The binder covered a patch of helix, strand and loop on a thioesterase domain-containing protein from Nitrobacteraceae. This surface combined aromatic and aliphatic side chains, exposed backbone where a helix ran into a loop, and several charged residues. The binder was a nanobody (VHH) that met it with all three complementarity-determining regions (CDRs).

Target sequence: MTGLSEARADVPPGAQLLGREWLGFDGEVTSIRFEAKPSFTNRHGTIQGGFLAAMLDSATGLGALAALPATQTVITKTLATRFLKPARTGPITAKAKVLSQTGRDMIVEADLIDAENVTVATATAELRILDKR

Starting nanobody sequence: EVQLVESGGGLVQPGRSLTLSCAASGFTVEFYVMGWYRQAPGKQRELVAAIRVQNPYYADSVKGRFTISRDNAKNSIYLQMNSLRPEDTALYYCAAEPLEPIGEYEYWGQGTQVTVSS

All structures and binding changes described here were predicted by computation, and none was measured. Residues were numbered sequentially along each chain, rather than by an antibody scheme. Each trial was made from, and compared with, the best design up to that point, called the parent sequence.

Trial 1 made the substitution L99I in CDR3, where the leucine had rested against target W22. The change was predicted to strengthen binding and was carried forward. I99 kept the contact with W22 and also reached target L65, suggesting that a side chain branched closer to the backbone fitted this hydrophobic surface better.

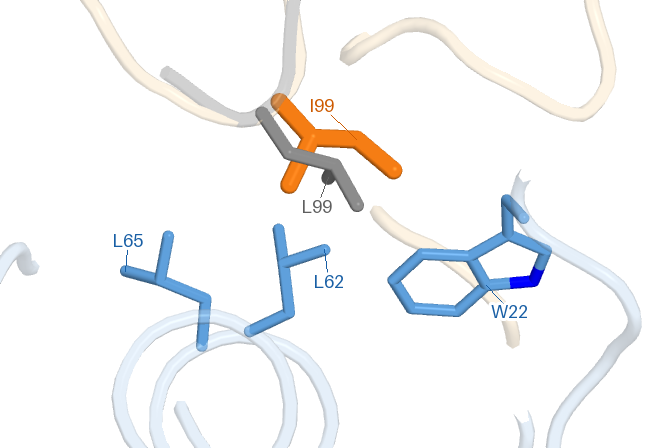
L99I is shown with target W22, L62 and L65, with the old side chain in gray, the new one in orange and target residues in blue. Throughout, dashed lines are the polar contacts of just the one model drawn; the text counts only contacts that most of the models share.

Trial 2 tested R52Q in CDR2. The arginine had hydrogen-bonded to the backbone of target L65, P69 and Q72 and lain against L65 and A70, close to the like charge of K132. Computed binding went down sharply, and R52 was retained. The model could not place the variant reliably. An arginine can donate hydrogen bonds to several backbone carbonyls at once, which the shorter, neutral glutamine probably could not match.

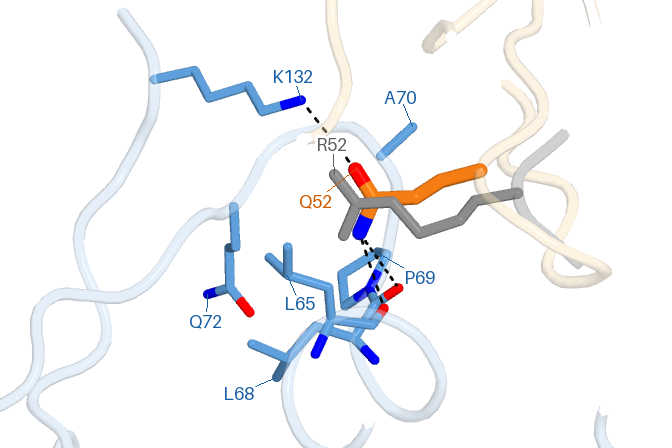
R52Q is shown with target L65, L68, P69, A70, Q72 and K132.

Trial 3 combined Y32N in CDR1 with E100Q in CDR3. Y32 had touched and hydrogen-bonded to target D10, while E100 had formed a salt bridge with target R20 and contacted P12 and L62. By the model, the variant was less likely to bind, and it was set aside. No dependable structure of the complex emerged. The shorter reach at position 32, the lost charge at 100, or both could have been responsible.

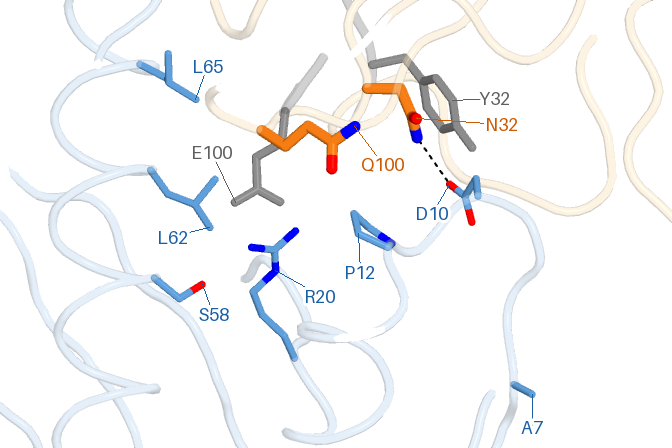
Y32N and E100Q are shown with target residues including D10, P12, R20 and L62.

Trial 4 paired N55V in CDR2 with P101S in CDR3. N55 had hydrogen-bonded to the backbone of target A66, and P101 had only grazed target T73 and K132. The predicted effect was positive, and both substitutions entered the parent sequence. V55 lay against target A67, L68 and P69, whereas S101 just brushed K132. Binder R52 gained a hydrogen bond to the backbone of target L68, and binder E100 and I102 lost contact with target P12. Nonpolar packing at the helix end may have outweighed the lost asparagine hydrogen bond, although the two substitutions were not separated.

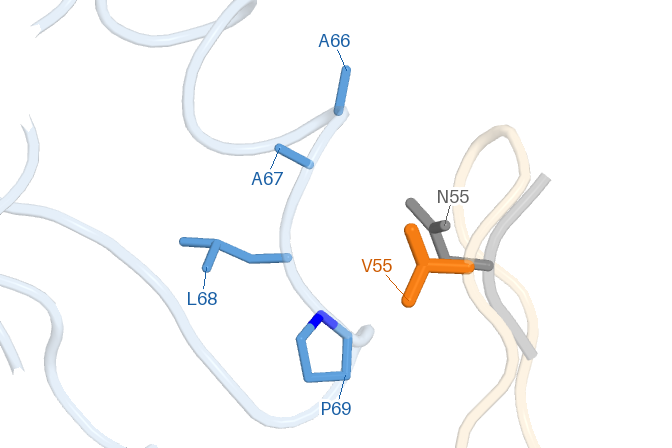
N55V is shown beside target A66, A67, L68 and P69.

In trial 5, Y107L replaced a CDR3 tyrosine that had hydrogen-bonded to target D10. Computed binding stayed about the same, and the parent sequence kept Y107. The leucine made no lasting contact with the target, so the tyrosine's hydrogen bond appeared to contribute little.

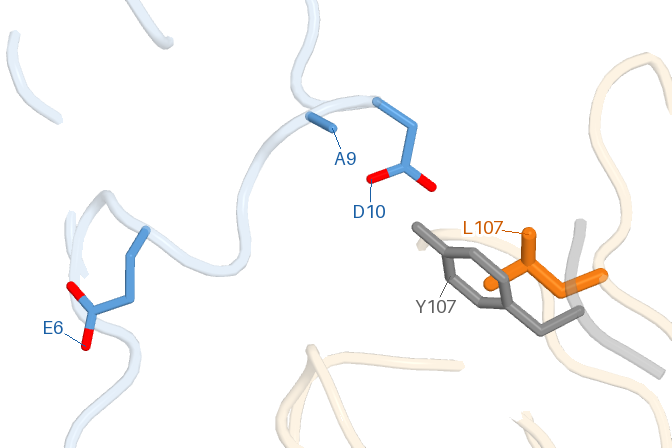
Y107L is shown with target E6, A9 and D10.

Trial 6 introduced R52Y. By then, the arginine was hydrogen-bonded to the backbone of target L65, L68, P69 and Q72. The variant was expected to be a much weaker binder and was discarded. Its position on the target was uncertain. A rigid ring with a single hydroxyl presumably could not reproduce the arginine's spread of hydrogen bonds, despite its comparable size.

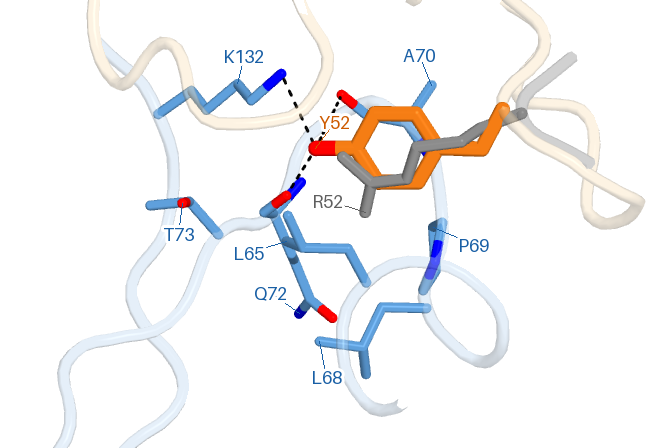
R52Y is shown with target residues including L65, L68, P69 and Q72.

Trial 7 tested V33F in CDR1, where the valine had made only glancing contact with target A70. The predicted effect was strongly negative, and the parent sequence was unchanged. The model found no convincing bound arrangement, so the cause could only be guessed. The phenyl ring may have been too bulky, crowding either the target loop or the nanobody's own neighboring side chains.

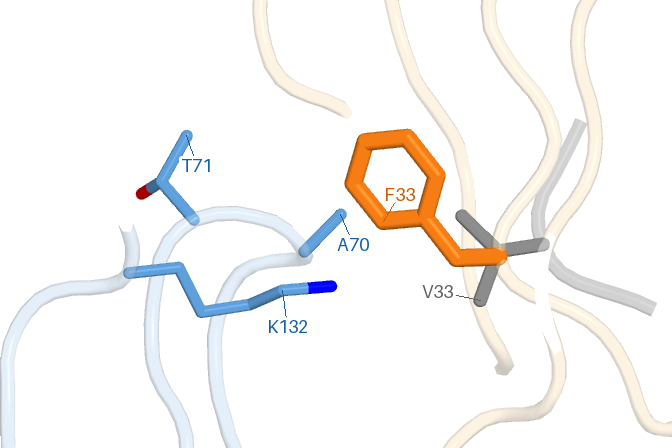
V33F is shown near target A70, T71 and K132.

Trial 8 reversed a charge in CDR3 with E106K. The glutamate had no stable target contact in the parent sequence, although it had lain near target D10 in the starting design. Computed binding went up, and K106 was adopted. The lysine formed a salt bridge with D10. Elsewhere, binder T28 gained contact with target S5, and binder F31 with S5 and E6, while binder I99 and E100 lost contact with target W22 and L65, respectively. Either the new ion pair or the removal of a negative charge near D10 could have explained the gain.

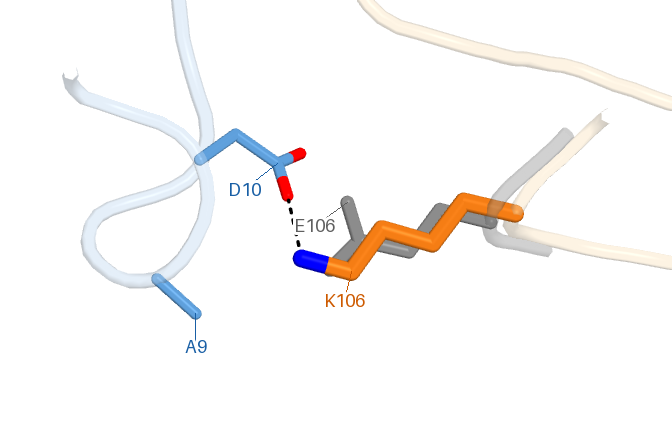
E106K is shown with target A9 and D10.

Trial 9 made the substitution K106P, replacing the lysine that had paired with target D10. The predicted effect was roughly neutral, and K106 stayed. Proline had no persistent contact with the target. The salt bridge therefore seemed dispensable, and the gain in trial 8 more plausibly came from removing the glutamate.

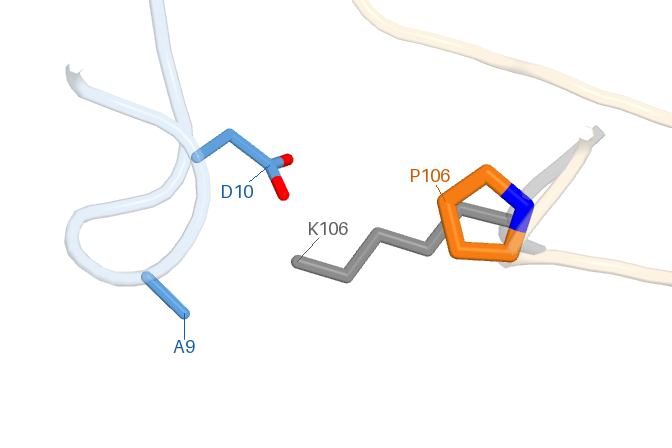
K106P is shown with target A9 and D10.

Trial 10 combined E30M in CDR1 with R52V. E30 had touched and hydrogen-bonded to target W22, and R52 had held its hydrogen bonds to the target backbone. The pair was predicted to weaken binding greatly and was not kept. M30 settled against target G24 and F25, and V52 against P69 and A70, with neither forming hydrogen bonds. Among other shifts, binder F31 lost contact with target E6 and L62. Given trials 2 and 6, loss of the arginine was the likelier cause, and the effect of E30M remained unknown.

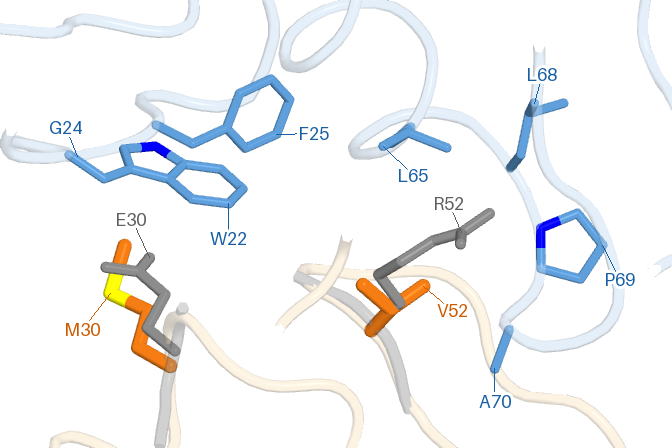
E30M and R52V are shown with target residues including W22, G24, F25, P69 and A70.

Trial 11 restored two starting residues through V55N and I99L. V55 had contacted target A67, L68 and P69, and I99 had contacted target L62 and L65. The model rated this variant less likely to bind, so V55 and I99 remained. N55 hydrogen-bonded to the backbone of target A66 and L68, but binder R52 lost its bonds to L65 and L68, and binder S101 lost a backbone bond to target K132. The asparagine may have competed with R52 for the same stretch of backbone. L99 touched target W22 and L65, so reaching L65 could not by itself explain isoleucine's earlier advantage.

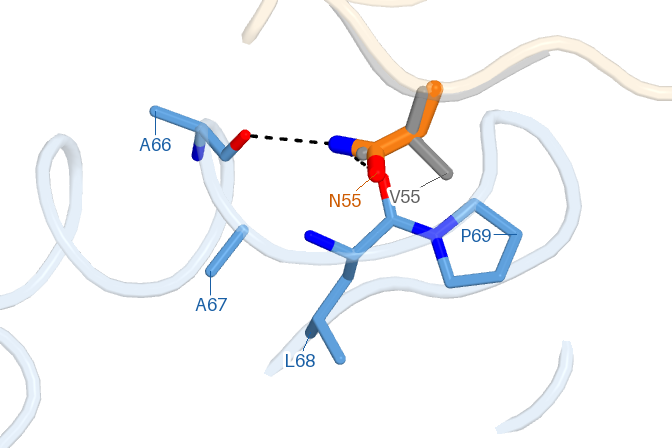
V55N is shown with target A66, A67, L68 and P69.

In trial 12, V55K placed a long, charged side chain where valine had met target A67, L68 and P69. The variant was expected to bind about as well as the parent sequence, which kept V55. Lysine contacted the same residues, probably through the hydrocarbon part of its side chain. Packing there seemed to matter more than the exact residue that supplied it.

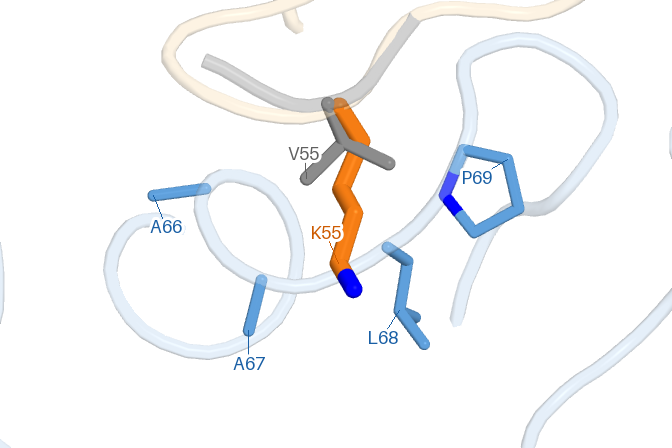
V55K is shown beside target A66, A67, L68 and P69.

Trial 13 changed adjacent CDR2 residues with R52G and V53I. R52 had hydrogen-bonded to the target backbone around the helix end, and V53 had sat against target W22, F25 and A66. Computed binding went down steeply, and neither substitution was retained. G52 scarcely reached target A70, whereas I53 preserved the valine's contacts. Binder E30 also lost its hydrogen bond to target W22, and binder F31 its contacts with target E6 and L62. The missing arginine was again the most plausible explanation, although V53I was not tested alone.

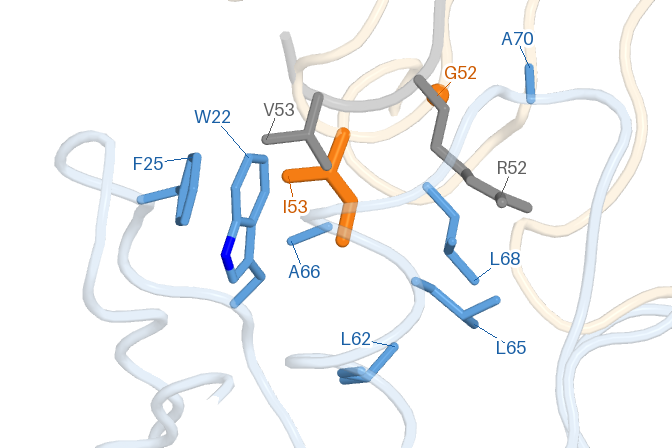
R52G and V53I are shown with target residues including W22, F25, L65, A66 and A70.

Trial 14 joined F31G in CDR1 with V55N. F31 had spanned target S5, E6, W22 and L62, and V55 had covered target A67, L68 and P69. The predicted effect was negative, and the parent sequence stood. G31 made only marginal contact with W22, and N55 again bonded to the backbone of A66 and L68. CDR1 contacts shifted: binder G26 and Y32 gained hydrogen bonds to target R8, while binder T28 lost its hold on target S5. Loss of the aromatic ring and return of the asparagine could each have contributed.

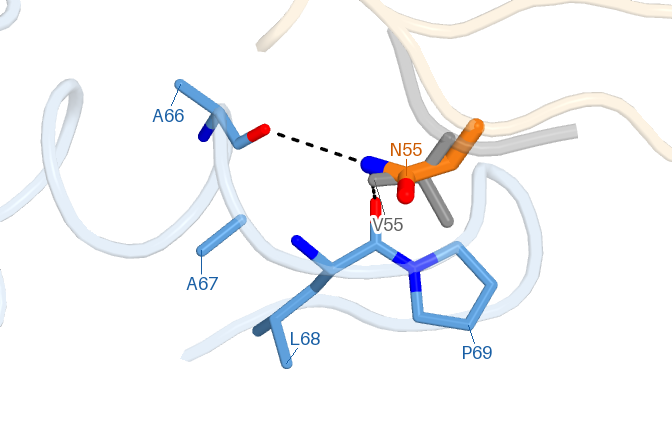
V55N is shown against target A66, A67, L68 and P69.

Trial 15 combined V33I with E100D. V33 had lightly brushed target A70 and K132, and E100 had paired with target R20 and touched L62. The variant was expected to be a stronger binder, and both substitutions were carried forward. I33 packed against A70. D100 kept the salt bridge with R20, although it lost the L62 contact and lay near the like charge of target E6. Binder I99 regained contact with target W22. One extra carbon at position 33 may have filled a space too small for phenylalanine, but neither substitution could be credited alone.

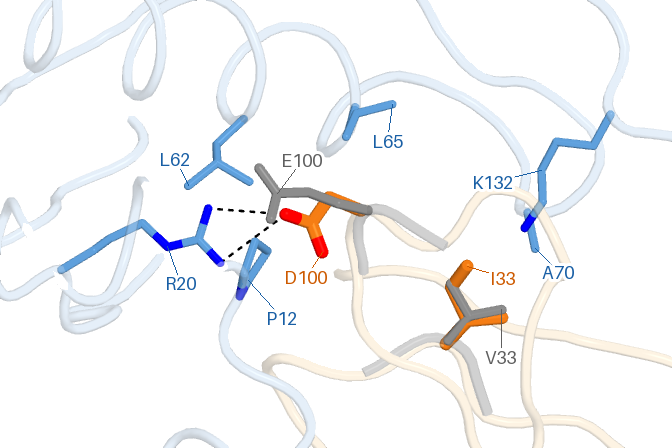
V33I and E100D are shown with target residues including R20, L62, A70 and K132.

The design from trial 15 was the best overall. It carried V33I, N55V, L99I, E100D, P101S and E106K, had a confidently modelled interface, and was predicted to be far more likely to bind than the starting nanobody.

Final nanobody sequence: EVQLVESGGGLVQPGRSLTLSCAASGFTVEFYIMGWYRQAPGKQRELVAAIRVQVPYYADSVKGRFTISRDNAKNSIYLQMNSLRPEDTALYYCAAEPIDSIGEYKYWGQGTQVTVSS

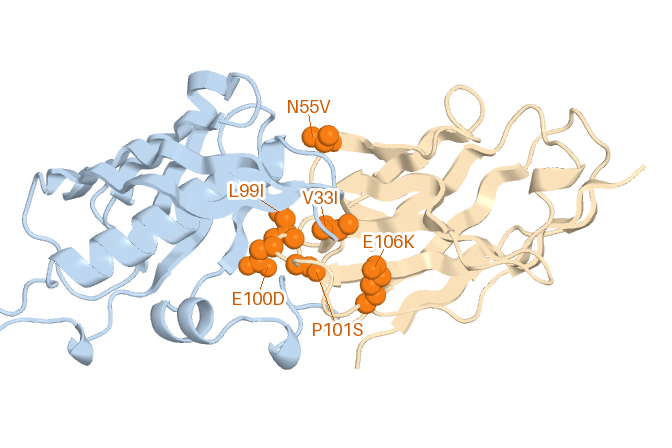
The whole final complex is shown with the target in pale blue, the binder in pale orange and the side chains that differ from the start as orange spheres.

Taken together, the predictions most clearly favored arginine at binder position 52, hydrogen-bonded to the backbone of target L65, L68, P69 and Q72. Around it, the favored design placed hydrophobic F31, V53 and I99 against target W22, with isoleucine preferred to leucine at 99. Position 55 accepted valine or lysine lying along target A67 to P69, and position 33 suited a modest aliphatic residue beside target A70. The design also kept an acidic residue at 100 facing target R20, Y32 on target D10 and E97 paired with target K132, though their separate contributions were not established. The contacts from binder positions 106 and 107 to D10 each appeared optional. The predictions argued against replacing R52, putting a bulky ring at 33 or leaving glutamate at 106. Less certainly, because the changes came in pairs, they also disfavored asparagine at 55, loss of the aromatic rings at 31 and 32, and loss of the charge at 100.